Side-chain swaps in a minibinder against YciE

The target was the bacterial ferritin-like metal-binding protein YciE.

Target sequence: MVGKDLLISWLNDAYGMENALIQVLEHQVKDAKDYPQEQIKIQEHLEQTRQHAQMVKECVESLGGSTSAMKTGMAKLFGQMQAVSTGAARDEMVKNALADCAAEHFEIASYSALIEAAQAAGEPQVAQVCQRILRDEEEMARWLQQNLPAVVQQTMTQVVKAR

Starting binder sequence: MSIRERIISRFREAFEEFQKVAEEFLELTLREAEDSDGFSSDFDDDDGDGDDDEDSYKEALEKRFRSYYSFSSAAFAEAFDSFLDFL

Predicted structure:
Amino acid sequence: MVGKDLLISWLNDAYGMENALIQVLEHQVKDAKDYPQEQIKIQEHLEQTRQHAQMVKECVESLGGSTSAMKTGMAKLFGQMQAVSTGAARDEMVKNALADCAAEHFEIASYSALIEAAQAAGEPQVAQVCQRILRDEEEMARWLQQNLPAVVQQTMTQVVKAR
Amino acid sequence: MSIRERIISRFREAFEEFQKVAEEFLELTLREAEDSDGFSSDFDDDDGDGDDDEDSYKEALEKRFRSYYSFSSAAFAEAFDSFLDFL
């Protein structure tokens, strides 16, 4: 059974997920300092992610809940990705792109689930917000996949030259 | 299909899409490593003693990639299990 309390709980999980991703993306912007096209895209997505966190927070508050620092499996996902992305490896851009792909696909499923949960709970305004976020995450996932050859080529050029 | 079953299906589909993208990443990475190894072929007659170093380099690169994938894959699965914990 999906009710308002369960919906609030899942929205709080998503809020935690977005906040963890903000930290990951802030680090990745720095990692991309020598890759201006990628850096611009990561910065744009960082701003989207900040906006998504605020939108989810407003959904929680509209339902009478409060956001909290919840530790969930989603926070574990992004915490573990952050640890992977902090290395000084020459293939940091490949590592970051793979981590971002995992995160985006998880977010796509999360917001898809939230849309269904919000509709089942009789909260169509929450579903509408989640639909807008889902569209942004789908767009980012497509961009990541389309940008794979560029990331690979740039990284292999640096890794080969350093040997 | 129940809402729970649809949610499970969505996460399985998302994981499969991540796997497809990760496999494409690995294939591109290994292909570029082979192409990059041929960059200096016009300059260098390899005198033979370094040939295994290229295969060892590609193996090390694949190990690093698979470590990144295994880590992200396990984290995804753990997050998914946690998300399914309905009351």

All structures and binding outcomes here are predictions from modeled interfaces, not measurements.

The grip of the I3R/F18Q variant on the target was predicted to loosen sharply relative to the starting design, the first baseline. Binder Ile3 had rested against target Val2 and Glu116, and binder Phe18 against target Cys101, Ala102 and His105. The variant could not be placed reliably, so its contacts were unknown. Replacing two hydrophobic side chains with polar ones plausibly weakened the interface.

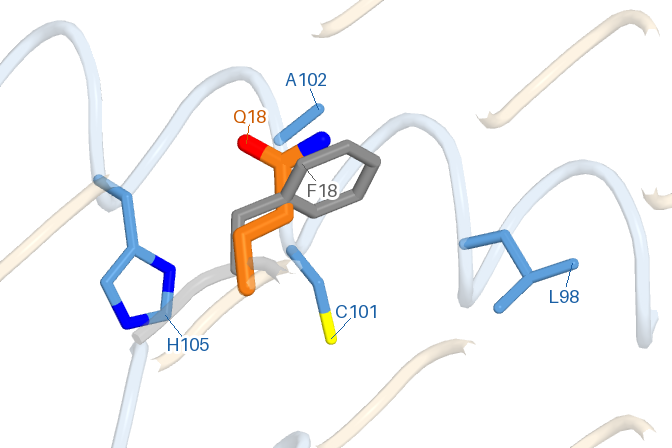
F18Q beside target Leu98, Cys101, Ala102 and His105, with the old side chain gray, the new one orange and target residues blue. The close-ups each come from a single predicted structure, whose polar contacts are dashed; some don't hold up in repeat predictions, and the text doesn't count them.

After Y57L/Y68W, the binder showed a predicted loss in affinity. Binder Tyr57 had reached target Val159 and Arg163, whereas the shorter leucine made no lasting contact. Binder Trp68 still lay against target Lys95 but lacked the tyrosine's hydrogen bond to target Asp91. Either loss could have contributed.

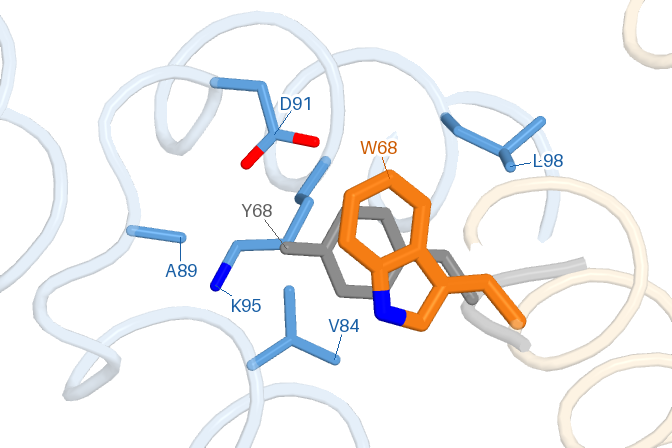
Y68W with target Val84, Asp91, Lys95 and Leu98.

The I3T/F18P/E32H/Y57F change was predicted to hurt binding severely. All four binder positions had touched the target, including Glu32 at target Val152 and Met156, and the variant had no dependable bound arrangement. Proline was a likely culprit, since it removed the aromatic ring at position 18 and tends to break helices, but it was not tested alone.

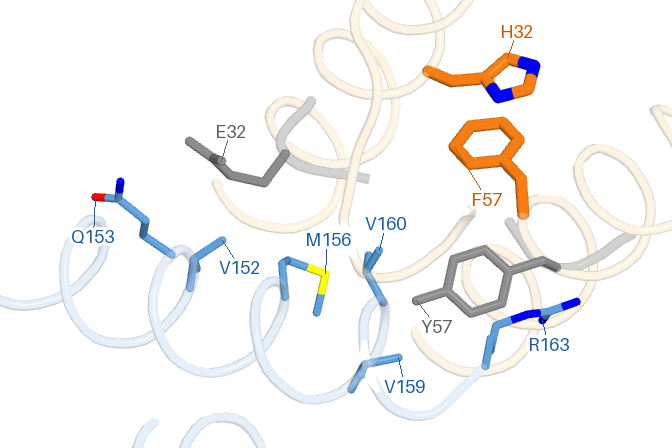
E32H/Y57F laid onto the earlier design's pose, near target Val152, Met156, Val159 and Arg163.

With F25L/S72Y, predicted affinity rose, and this variant became the baseline. In the binder's first helix, Leu25 kept the phenylalanine's contacts with target Val94, Ala97, Leu98 and Leu148 but gave up Val151 and Val152. In the second helix, Ser72 had only grazed the target, whereas Tyr72 lay against target Met81, Leu98 and Ala99. The ring may have covered underused hydrophobic surface, though the two swaps were not separated.

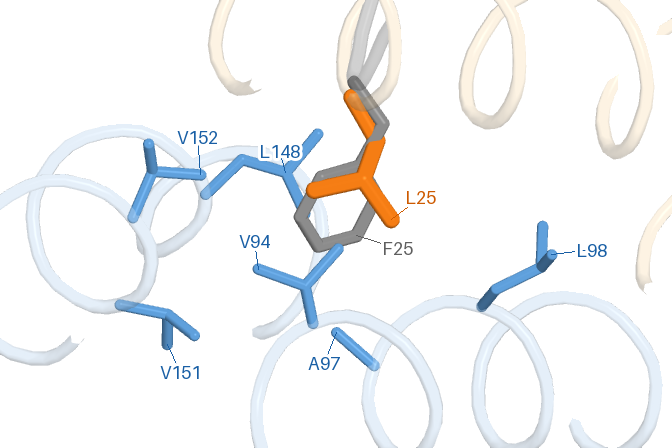
F25L among target Val94, Ala97, Leu98, Leu148, Val151 and Val152.

R10E/F11L/S40L/D44G was classed as affinity-neutral in the prediction. Binder Glu10 replaced the arginine's salt bridge to target Glu116 with a nearby like charge. Binder Leu11 kept target Ala109 but lost Phe106 and Ser110. In the binder's loop, Leu40 gained target Val160, while position 44 stayed unengaged. Either the losses mattered little or new contacts offset them.

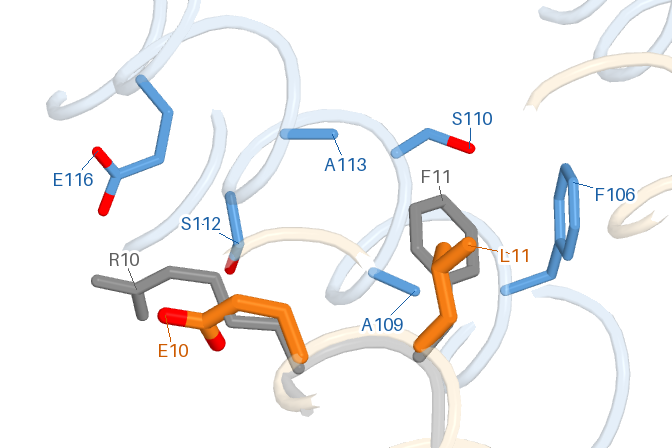
R10E/F11L with target Phe106, Ala109, Ser110, Ser112 and Glu116.

The modeled grip of the V21A/E24T/F39E/F76L variant loosened. Binder Ala21 retained target Cys101 but no longer reached Gln145, and loop residue 39 lost a faint contact with target Arg163. Binder Thr24 and Leu76 still met target Leu148 and Phe106, respectively. Smaller side chains may have filled the interface less completely.

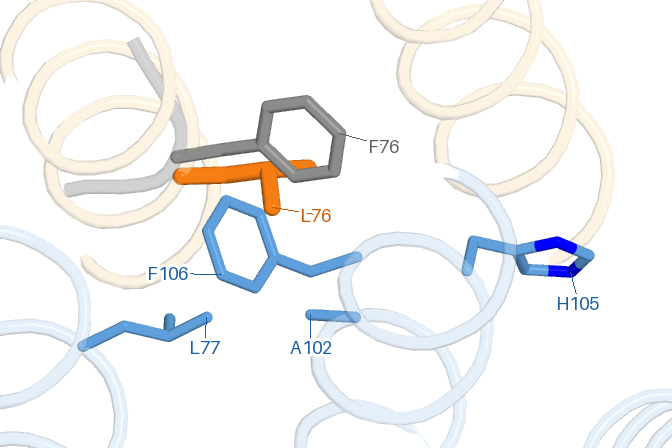
F76L near target Leu77, Ala102, His105 and Phe106.

After R10Q/F11L/F43M/Y69L, predicted affinity remained level with the baseline. Binder Gln10 offered target Glu116 a hydrogen bond in place of the salt bridge, and binder Leu11 again touched only target Ala109. Binder position 43 stayed off the target, and position 69 still just brushed target Leu98. This second neutral result suggested that the Arg10 salt bridge was dispensable.

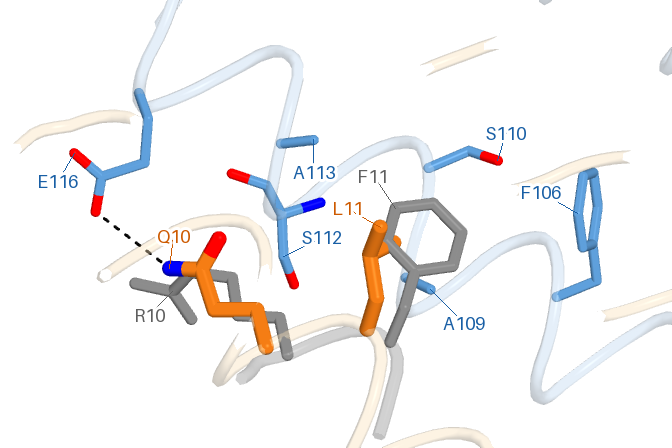
R10Q/F11L with target Phe106, Ala109, Ser112 and Glu116.

The E32I/S41G change hurt predicted binding. Binder Ile32 touched target Val152, Gln153 and Met156 just as the glutamate had, and loop position 41 engaged the target with neither side chain. Small shifts occurred elsewhere, but the contacts did not explain the decline.

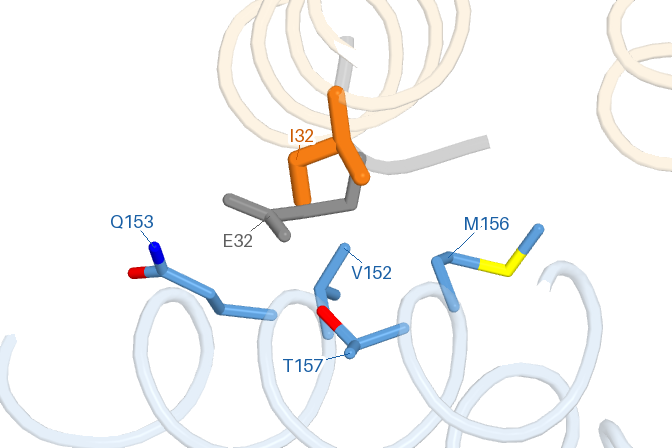
E32I beside target Val152, Gln153 and Met156.

With E17S/A79M, computed affinity stayed about where it was. The short binder Ser17 nearly lost the glutamate's contact with target His105. Binder Met79 met target Met74 and Phe106, as alanine had, while binder Phe11 shifted from target Phe106 and Ser110 toward Ala113. The added bulk appeared to be accommodated without net benefit.

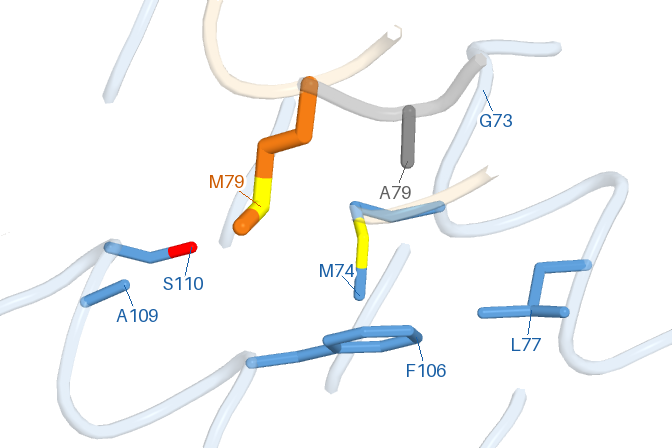
A79M near target Gly73, Met74, Leu77 and Phe106.

R6H/S40Q was predicted to be affinity-neutral. Binder His6 lay against target Glu116 and hydrogen-bonded to it, replacing the arginine's salt bridge, while loop position 40 remained free of the target. A polar partner without a full charge seemed sufficient here.

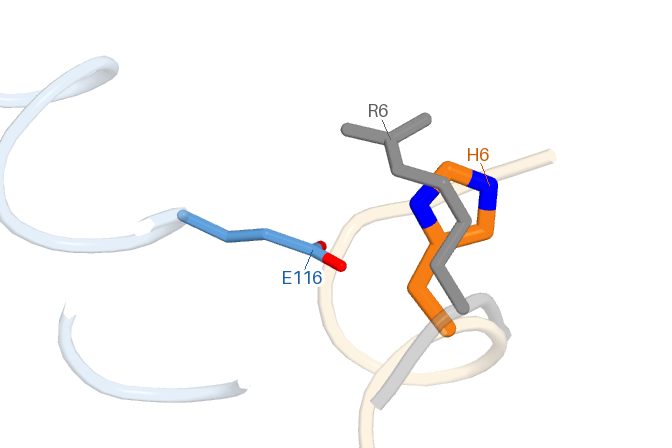
R6H beside target Glu116.

The grip of the F18Y/E24D/E32F/A75V variant loosened greatly in the model. Binder Tyr18 kept target Cys101, Ala102 and His105 but lost Leu98. The shorter binder Asp24 no longer reached target Leu148, binder Phe32 lost target Val152, and binder Val75 still touched target Leu77. A hydroxyl may have fitted poorly in the largely nonpolar site around position 18, although the other swaps could also have been responsible.

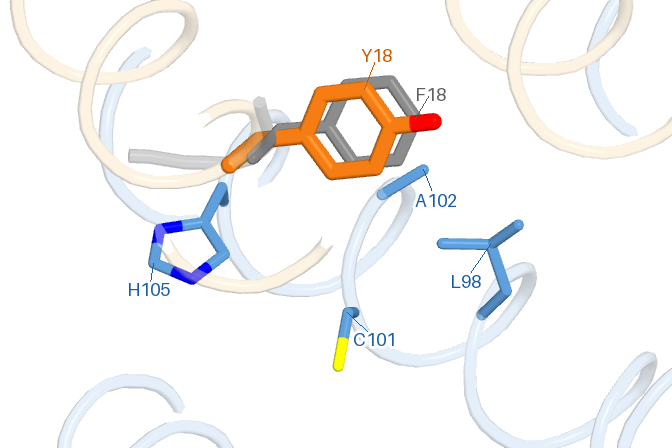
F18Y with target Leu98, Cys101, Ala102 and His105.

After F83M/F86D, the binder showed a predicted gain in affinity, and both swaps entered the baseline. Near the binder's C-terminus, both phenylalanines had leaned on target Trp10. Binder Met83 kept that contact, added a backbone hydrogen bond to the same residue and reached target Phe106. Binder Asp86 hydrogen-bonded to target Ser9 and Trp10 and formed a salt bridge with Lys71. These polar bonds may have outweighed its closeness to the like-charged target Asp13.

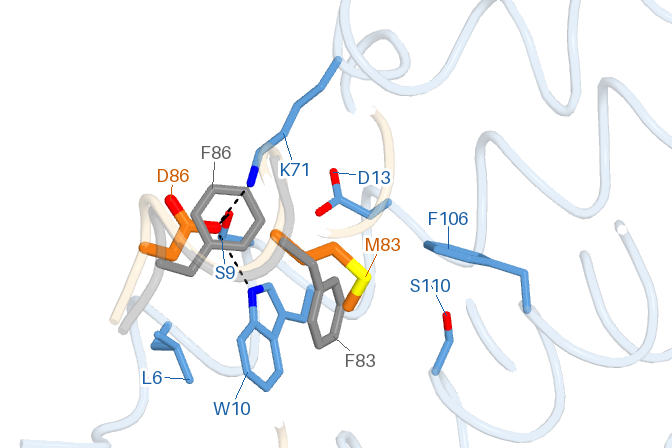
F83M/F86D with target Leu6, Ser9, Trp10, Asp13, Lys71 and Phe106.

The I3L/R10I/K58A/S82E change helped predicted binding and was carried forward. Binder Leu3 preserved the contacts with target Val2 and Glu116, and position 58 stayed clear of the target. Binder Ile10 gave up the salt bridge to target Glu116 and settled against Ala109 and Ser112. Binder Ser82 had touched only target Gly73, whereas Glu82 reached Lys71 and hydrogen-bonded to the backbone of Thr72 and Gly73. The new nonpolar contact and the backbone bonds were both plausible sources of the gain.

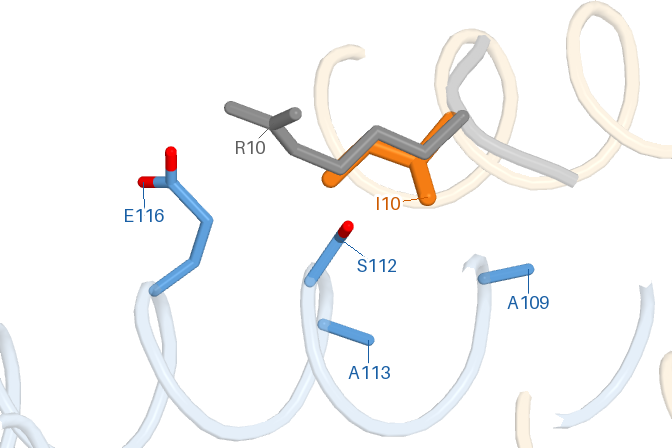
R10I near target Ala109, Ser112, Ala113 and Glu116.

With Y68W/F76M, modeled affinity was essentially unchanged. Binder Trp68 again lacked the hydrogen bond to target Asp91, but this time touched Asp91, Lys95 and Leu98. Binder Met76 kept target Phe106 and exchanged His105 for Ala102. Tryptophan at 68 was thus tolerable in this setting, hinting that Y57L contributed to the earlier loss, though the baselines differed.

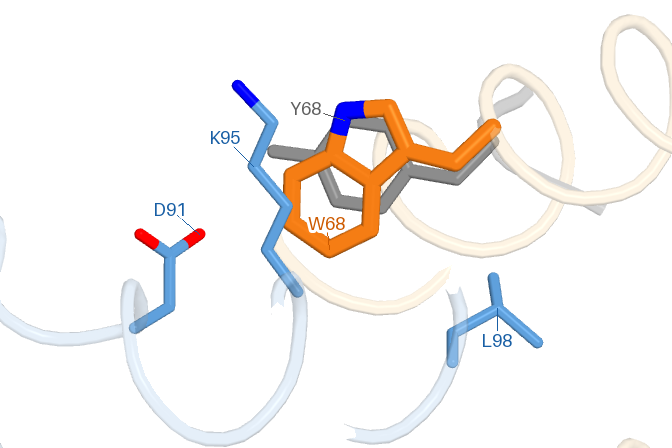
Y68W with target Asp91, Lys95 and Leu98.

Y69A/F76R was classed as strongly affinity-reducing in the prediction. Binder Ala69 retained little of the tyrosine's contact with target Leu98. Binder Arg76 left target His105 and lay against Leu77 and Phe106, while binder Met83 lost target Met74 and Phe106. A charge on this hydrophobic patch was probably costly, but the trimming of residue 69 may have added to the effect.

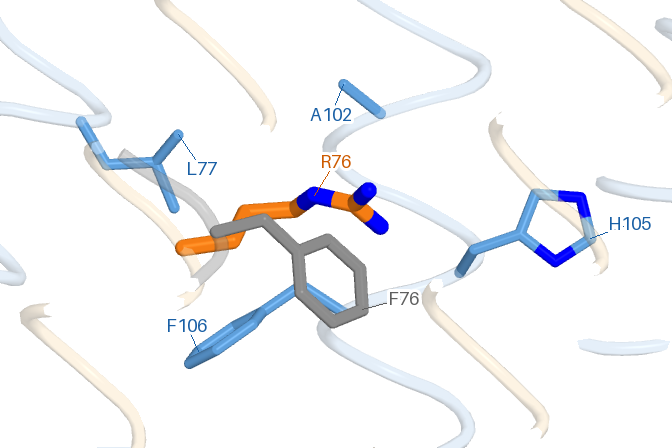
F76R near target Leu77, Ala102, His105 and Phe106.

The best design overall carried I3L/R10I/F25L/K58A/S72Y/S82E/F83M/F86D and was predicted to bind far better than the start, with a confidently modeled interface.

Final binder sequence: MSLRERIISIFREAFEEFQKVAEELLELTLREAEDSDGFSSDFDDDDGDGDDDEDSYAEALEKRFRSYYSFYSAAFAEAFDEMLDDL

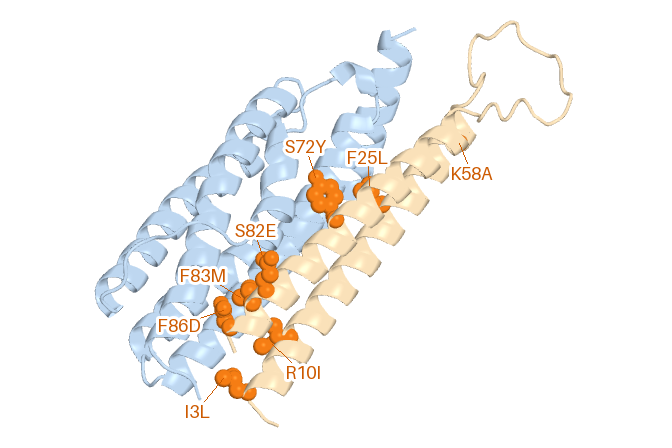
The whole final complex, with the target pale blue, the binder pale orange and side chains that differ from the start as orange spheres.

The predictions favored hydrophobic coverage of the target helix running from Val94 to Ala113, supplied by binder Ile7, Ile10, Phe11, Phe18, Leu25, Phe65, Tyr72 and Phe76. Position 18 did best as phenylalanine, and position 76 as phenylalanine or methionine. Around this core, they favored an aliphatic residue at binder position 3, methionine at 83 against target Trp10, and acidic residues at 82 and 86 to bond with target Lys71 to Gly73, Ser9 and Trp10. Target Glu116 accepted arginine or histidine at binder position 6 and did not appear to need a salt bridge from position 10.

The predictions argued against polar side chains or proline at binder position 18 and arginine at 76. Variants that shortened binder Val21, Glu24, Tyr57 or Tyr69 to the point of losing contact, or replaced Glu32, also fared worse. Because every variant combined swaps, these preferences were inferences rather than isolated effects.